# Designing a minibinder for an aspartate-rich surface

Aspartate defines this site on the tRNA adenosine deaminase-associated protein from Corynebacterium, recurring across its loops and in neighbouring helices and strands. The starting binder is a helical protein of 78 residues. All structures and binding effects here come from computation, and none has been measured.

Target sequence: MSTDSFDNGSSDGGDLTFAVSAIRADGQWHLRELPTRATESLPALIAELRASRAEGPVVGLLCVEDDWSVVLRPVPSGVRILLSDATAALDYDIASEVLDTLDIDAPSEEEADTSDDPWPEGDFDLLEDLGASEQIMSIIFYDDDLYGAEQVLRVADELGFADELADLVGVELEF

Starting binder: SDFNKTDEEMKEILEEAYYADLPRKEFLQFAYQLYFKLKKARFKYVGNKNSPEYKRLKRNIKLVMKWRRKFIKEHRRQ

A model of the two together, with the target as the first chain:
Amino acid sequence: MSTDSFDNGSSDGGDLTFAVSAIRADGQWHLRELPTRATESLPALIAELRASRAEGPVVGLLCVEDDWSVVLRPVPSGVRILLSDATAALDYDIASEVLDTLDIDAPSEEEADTSDDPWPEGDFDLLEDLGASEQIMSIIFYDDDLYGAEQVLRVADELGFADELADLVGVELEF
Amino acid sequence: SDFNKTDEEMKEILEEAYYADLPRKEFLQFAYQLYFKLKKARFKYVGNKNSPEYKRLKRNIKLVMKWRRKFIKEHRRQ
């Protein structure tokens, strides 16, 4: 049981996992940290993102164990998703659910064990109209220096709310 | 840099911790603290990513992440 969620300093509790909803309204981003269930279940995460009934853009940011991440964008026709590391599907149900939604086969265990390179899958242009270009998203998610929270904080920086996200989830910006 | 482990020294540290039969929480806290220290040390060199210090710290971070993921995988449903 990981019960040490109140350690807000340099994130030394052994598990930095969060899901955040960011809603654009009146020229500002409004952030809300989502319940733990949203970090474990894609349907629950999507339901939380839709629960605000916002008329403007909604962006979901998931970080799991400061290792890998997911960017989500609910749209009228469904949800657009970018997963930072397809090999996470071997170990995490929510990552497997993402690949299922994208209709992408998970890597084999052998493929995952022999690759050190980043393995993002999904829609790199899901935030293009909000200011995070496909090119910048590719730079972030193909950068093998970045993991977990660093990935979503760079996305938040491109959208203009990195400081707010860092404060909300209890991390320091390092860029 | 305050943190100057060679690749072999880092491997020995992680390998010893992995086989030490630690409770899951203790291993993950150890690995996370090591990862965080390495990120802080690497940040000092972010202006010179071609430096030997930056490259060594990058390799060390990758090694920590690989052993951490290995541990999680082998202890996930136990």
């Amino acid at each position: 049981m990981s019960t040490d969620s109140f350690d807000n300093g340099s994130s030394d509790g052994g598990d930095l996992t969060f899901a955040v909803s960011a809603i654009r309204a009146d020229g500002q981003w409004h952030l809300r940290e989502l319940p733990t269930r949203a970090t474990e279940s894609l349907p629950a995460l999507i339901a939380e993102l839709r629960a605000s009934r916002a008329e403007g853009p909604v962006v979901g940011l998931l970080c799991v164990e400061d290792d890998w991440s997911v960017v989500l964008r609910p749209v009228p026709s469904g949800v657009r998703i970018l997963l930072s590391d397809a090999t996470a599907a071997l170990d995490y149900d929510i990552a497997s659910e993402v690949l299922d939604t994208l209709d992408i086969d998970a890597p084999s265990e052998e493929e995952a064990d022999t690759s050190d390179d980043p393995w993002p899958e999904g829609d790199f242009d899901l935030l293009e109209d909000l200011g995070a270009s496909e090119q910048i998203m590719s730079i972030i998610f193909y950068d093998d220096d970045l993991y977990g929270a660093e990935q979503v904080l760079r996305v938040a920086d491109e959208l203009g709310f990195a400081d707010e996200l860092a404060d909300l989830v209890g991390v320091e910006l390092e860029f | 840099s305050d943190f100057n482990k060679t690749d072999e020294e880092m491997k020995e540290i992680l390998e010893e911790a992995y086989y030490a039969d630690l409770p899951r929480k203790e291993f993950l806290q150890f690995a996370y603290q090591l990862y965080f220290k390495l990120k802080k040390a690497r940040f000092k060199y972010v202006g010179n990513k071609n430096s030997p210090e930056y490259k060594r710290l990058k390799r060390n971070i990758k090694l920590v992440m690989k052993w951490r993921r290995k541990f999680i995988k082998e202890h996930r449903r136990q």

Each design is compared with the parent sequence, the best so far. Substitutions are always in the binder and are discarded unless carried forward.

## Design 1

With p.Arg69Asn and p.Arg76Trp, computed binding goes down. In the parent, third-helix Arg69 forms salt bridges with target Asp67 and Asp85 and hydrogen-bonds to Thr87, while loop residue Arg76 contacts target Asp91. The variant cannot be placed reliably. Losing two positive charges beside these aspartates is a plausible cause.

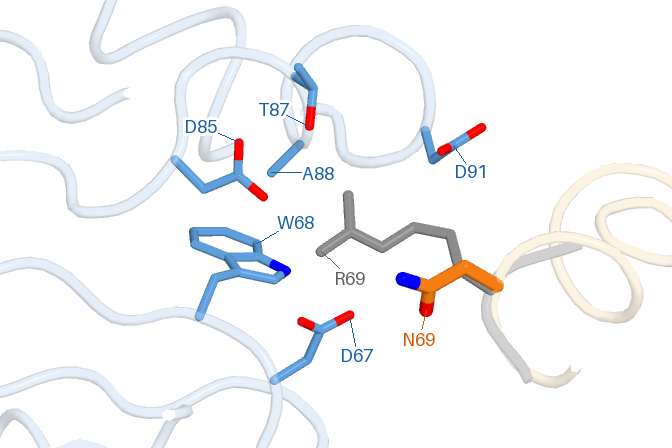
The p.Arg69Asn substitution is overlaid on the parent pose near target Asp67, Asp85 and Thr87, with the old side chain gray, the new one orange and target residues blue. The close-ups each come from a single predicted structure, whose polar contacts are dashed; the description keeps to bonds found in a majority of the models.

## Design 2

The pair p.Lys39Glu and p.Lys66Arg scores far below the parent, with no dependable pose. Lys39, in the binder's second helix, pairs with target Glu150, and third-helix Lys66 with target Asp116. Arginine preserves charge whereas glutamate reverses it, so repulsion at position 39 is the likelier explanation.

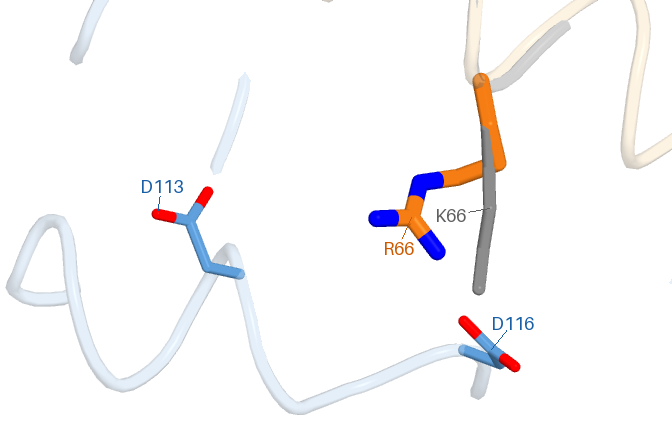
The p.Lys66Arg substitution is overlaid on the parent pose near target Asp113 and Asp116.

## Design 3

Combining p.Lys40Asn and p.Arg76Thr is predicted to be beneficial, and both are carried forward. Second-helix position 40 makes no lasting contact before or after, and Thr76 gives up the contact with target Asp91. The binder shifts: its Lys39 reaches target Asp145 and its Arg42 gains a salt bridge to Asp144, while its Tyr54, Lys62 and Lys73 lose polar interactions. The gain may reflect this repositioning.

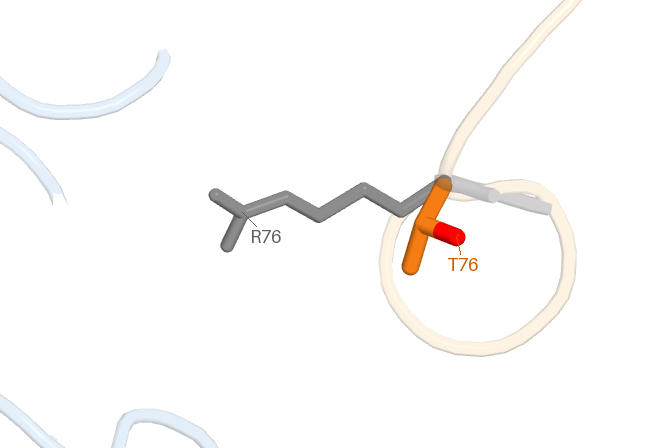
The p.Arg76Thr substitution is shown with the old binder overlaid on the new pose and no target residue close enough to draw.

## Design 4

Computed binding falls sharply with p.Leu28Met and p.Arg69Lys, and the pose becomes uncertain. Second-helix Leu28 only grazes target Gly14 and Asp15, whereas Arg69 links target Asp67, Asp85, Thr87 and Tyr92. Lysine keeps the charge but may be unable to replace arginine's broad, hydrogen-bonding guanidinium group.

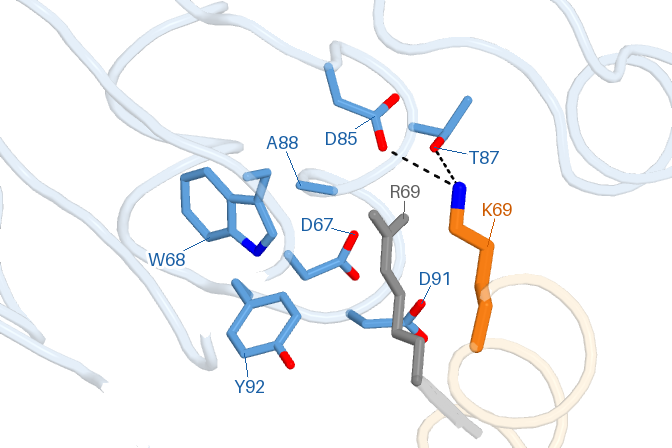
The p.Arg69Lys substitution is shown near target Asp67, Asp85, Thr87 and Tyr92.

## Design 5

Together, p.Lys39Glu and p.Arg69Ala are predicted to be strongly deleterious. No reliable complex emerges. Glutamate puts negative charge where Lys39 meets target Asp145 and Glu150, and alanine cannot make the salt bridges of Arg69. Either could explain the loss.

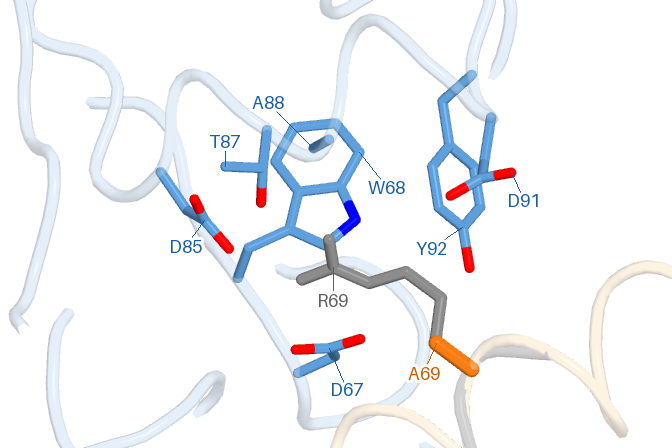
The p.Arg69Ala substitution is overlaid on the parent pose near target Asp67, Asp85 and Thr87.

## Design 6

The exchange of p.Lys39Arg and p.Arg69Lys scores far below the parent and leaves the binder's placement unresolved. Both positions remain positive, so charge alone seems insufficient. Side-chain shape probably matters at one or both acidic patches.

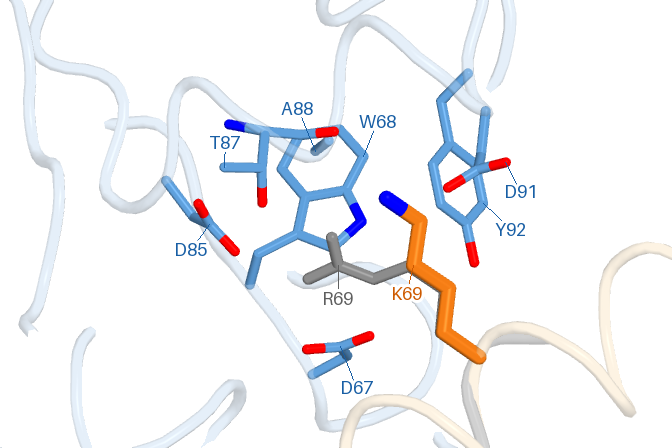
The p.Arg69Lys substitution is overlaid on the parent pose near target Asp67, Asp85 and Thr87.

## Design 7

On its own, p.Lys39Phe sends computed binding steeply down, with no trustworthy pose. Phenylalanine can neither hydrogen-bond to the backbone of target Asp145 nor pair with Glu150. This isolated change suggests that the parent depends on those lysine contacts.

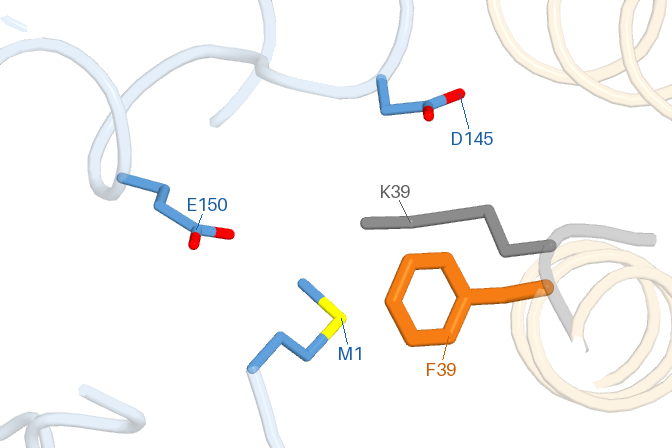
The p.Lys39Phe substitution is shown near target Asp145 and Glu150.

## Design 8

A design carrying p.Arg42Lys and p.Lys66Glu scores far below the parent and lacks a dependable pose. Second-helix Arg42 bridges target Asp144 and Asp145, while Lys66 now hydrogen-bonds to the backbone of target Ala112, Asp113 and Ser115. Glutamate cannot donate those bonds and may be repelled by nearby aspartates.

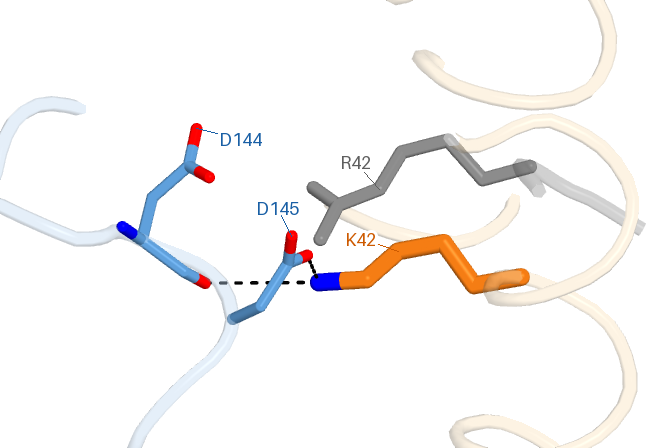
The p.Arg42Lys substitution is shown beside target Asp144 and Asp145.

## Design 9

With p.Arg42Lys and p.Ile72Leu, computed binding goes up greatly, and both enter the parent sequence. Lys42 retains the salt bridges to target Asp144 and Asp145. Third-helix Leu72 keeps isoleucine's contact with target Glu65 and also reaches Gly14, while binder Arg77 gains a salt bridge to Asp15.

Improved packing may contribute, although neither substitution is tested alone. The tolerance of Lys42 points to Glu66 as the likely problem in design 8.

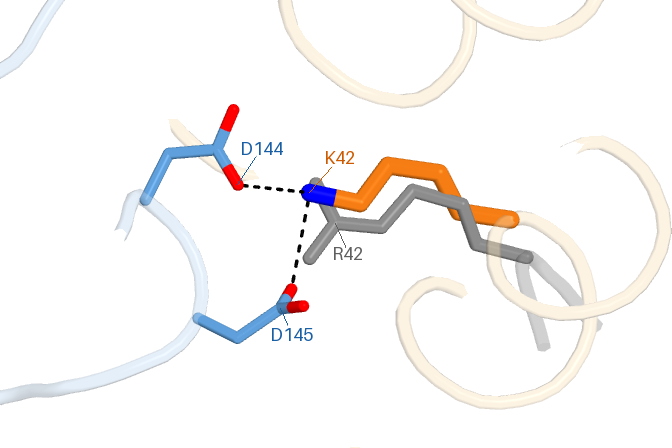
The p.Arg42Lys substitution is shown with target Asp144 and Asp145.

## Design 10

Introducing p.Lys42Arg and p.Lys70Glu is predicted to be strongly deleterious, and the pose is uncertain. Arginine has already served at position 42, and third-helix Lys70 has no persistent target contact, so direct contacts explain little. Reversing its charge may weaken long-range attraction to the acidic target.

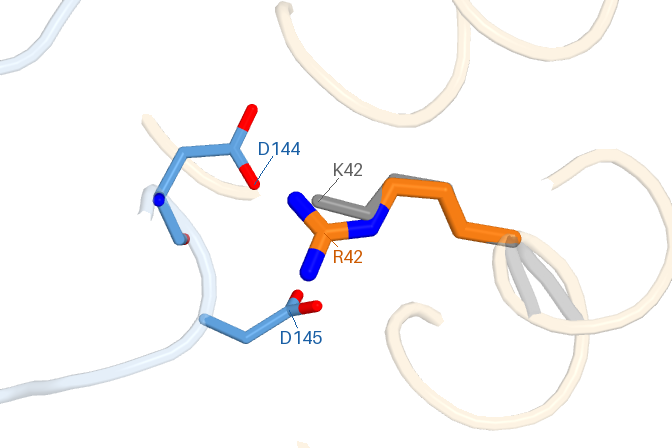
The p.Lys42Arg substitution is overlaid on the parent pose beside target Asp144 and Asp145.

## Design 11

Computed binding drops heavily with p.Lys25Tyr and p.Arg69Glu, leaving no reliable placement. Second-helix Lys25 only brushes target Asp12. Glutamate at 69 would face target Asp67 and Asp85, presumably turning attraction into repulsion.

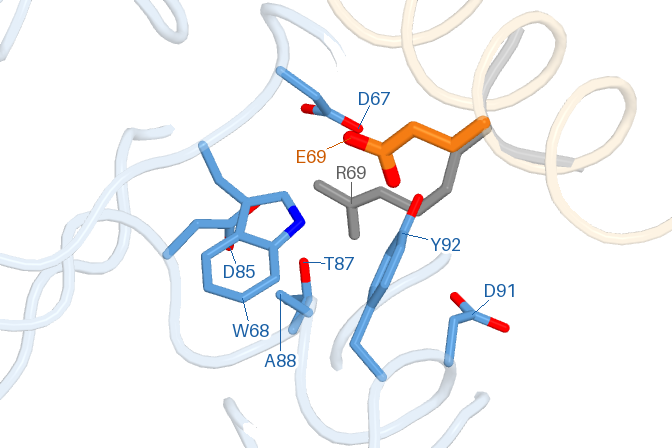
The p.Arg69Glu substitution is overlaid on the parent pose near target Asp67, Asp85 and Asp91.

## Design 12

The single substitution p.Arg24Tyr scores below the parent. Second-helix Arg24 pairs with target Asp15 and hydrogen-bonds to the Gly14 backbone, but tyrosine makes no lasting contact. The binder shifts, moving its Tyr32 toward target Gly14, Asp15 and Glu65. These new contacts apparently fail to compensate for the lost salt bridge.

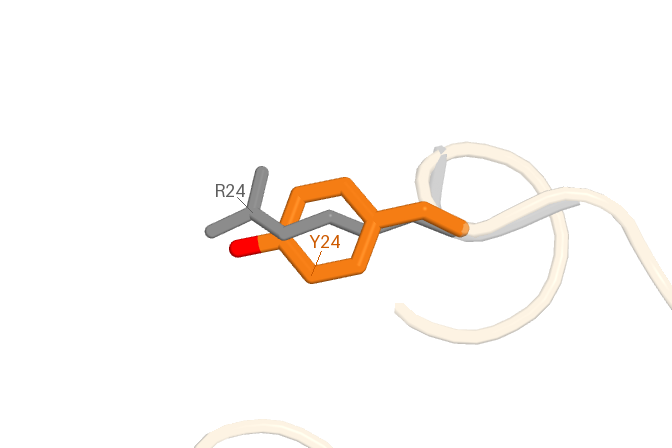
The p.Arg24Tyr substitution is shown with the old binder overlaid on the new pose and no target residue close enough to draw.

## Design 13

The change p.Tyr32Ser is predicted to be neutral, and the parent is retained. Second-helix Tyr32 lies against target Ser11 and Asp12 and hydrogen-bonds to Asp66. Serine loses all of this, suggesting that these contacts contribute little overall.

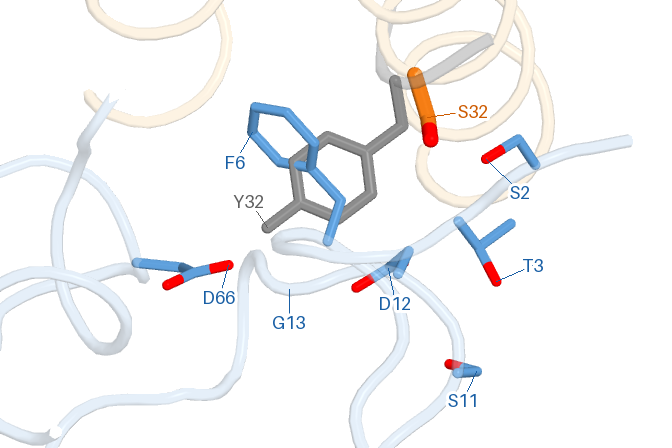
The p.Tyr32Ser substitution is shown near target Ser11, Asp12 and Asp66.

## Design 14

Pairing p.Lys39Arg with p.Arg68Gln scores far below the parent, with an unresolved pose. Third-helix Arg68 hydrogen-bonds to the backbone of target Asp12, Gly13 and Glu65, which shorter, uncharged glutamine may not span. Arginine could also disturb the contacts of position 39 with target Asp145 and Glu150.

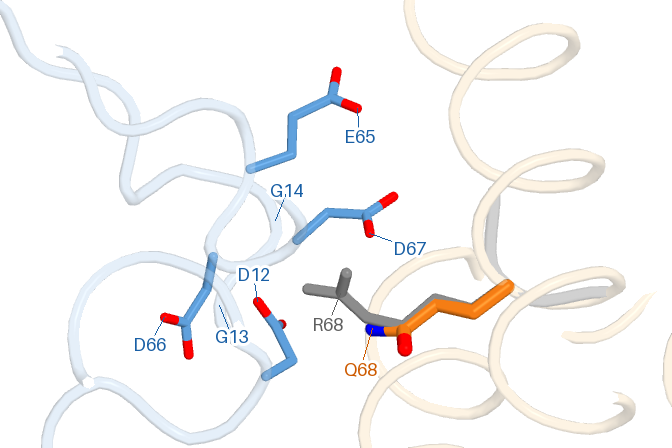
The p.Arg68Gln substitution is overlaid on the parent pose near target Asp12, Gly13 and Glu65.

## Design 15

Restoring arginine through p.Thr76Arg makes computed binding go up, and this becomes the parent sequence. Where threonine has no lasting contact, arginine forms a salt bridge with target Glu65 and both hydrogen-bonds to and rests against Tyr92. Its original partner was target Asp91, so the value of this arginine seems to depend on the pose and surrounding sequence.

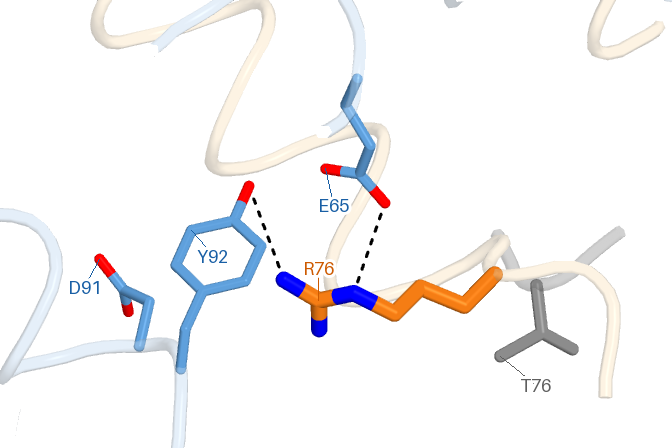
The p.Thr76Arg substitution is shown near target Glu65, Asp91 and Tyr92.

## Design 16

The substitutions p.Arg68His and p.Leu72His are predicted to be strongly deleterious. His68 touches target Glu65 but loses arginine's backbone hydrogen bonds to Gly14 and Glu65, and position 72 trades Glu65 for target Tyr92. The binder shifts and its Arg24 loses target Asp15. Short, largely uncharged histidines probably fit this patch poorly.

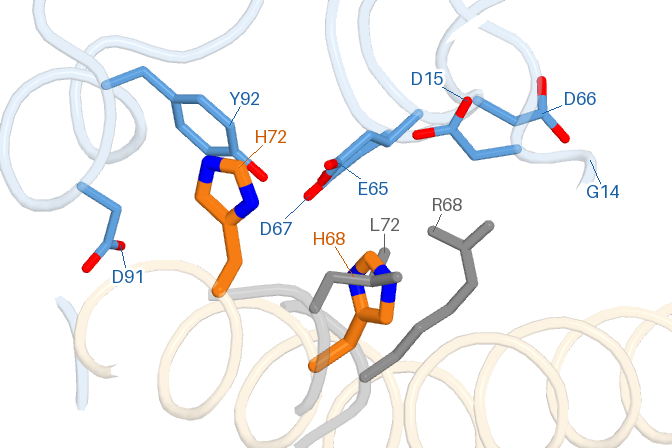
The p.Arg68His and p.Leu72His substitutions are shown near target Gly14, Glu65 and Tyr92.

## Design 17

With p.Arg24Lys and p.Arg68Tyr, computed binding goes far down and no pose is dependable. Lysine could in principle still pair with target Asp15, but tyrosine's single hydroxyl is unlikely to reproduce the backbone bonds of Arg68. Their separate effects are unknown.

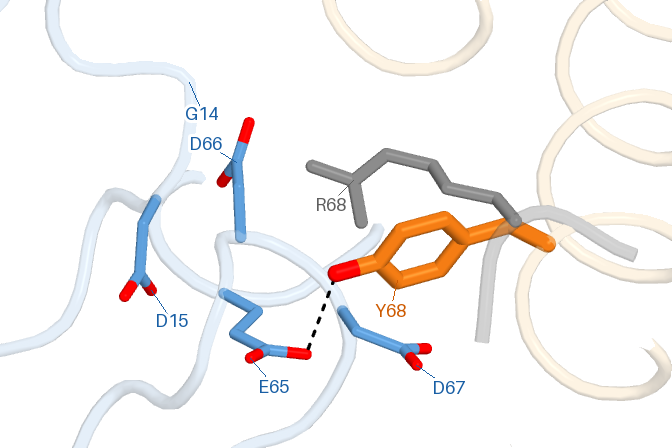
The p.Arg68Tyr substitution is shown near target Gly14, Asp15 and Glu65.

## What the target favors

The best sequence is design 15, which scores far above the start and has a confidently predicted interface. Its net changes are p.Lys40Asn, p.Arg42Lys and p.Ile72Leu.

Final binder: SDFNKTDEEMKEILEEAYYADLPRKEFLQFAYQLYFKLKNAKFKYVGNKNSPEYKRLKRNIKLVMKWRRKFLKEHRRQ

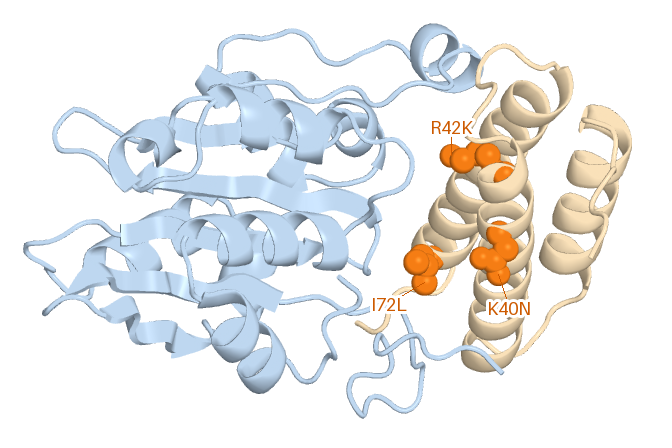
The final complex shows the target in pale blue, the binder in pale orange and the side chains that differ from the start as orange spheres.

The predictions favor long, positive side chains along the binder's second and third helices. Arg69 engages target Asp67, Asp85 and Thr87, while Arg68 and Lys66 donate hydrogen bonds to the target backbone. Every design replacing one of these scores lower, although always with a second substitution present.

Single substitutions support Arg24 opposite target Asp15 and loop residue Arg76 beside Glu65 and Tyr92. They also support Lys39 in an earlier parent, though it is not among the final steady contacts. Lys42 suits target Asp144 and Asp145, and binder Lys58 and Lys73 add further salt bridges. Nonpolar Leu72 and Met65 supply packing against target Glu65 and Tyr147, respectively, whereas the binder's Tyr32 appears replaceable.

The predictions argue against adding glutamates near this acidic surface, putting aromatic rings in place of charged contacts, and assuming that lysine and arginine are interchangeable.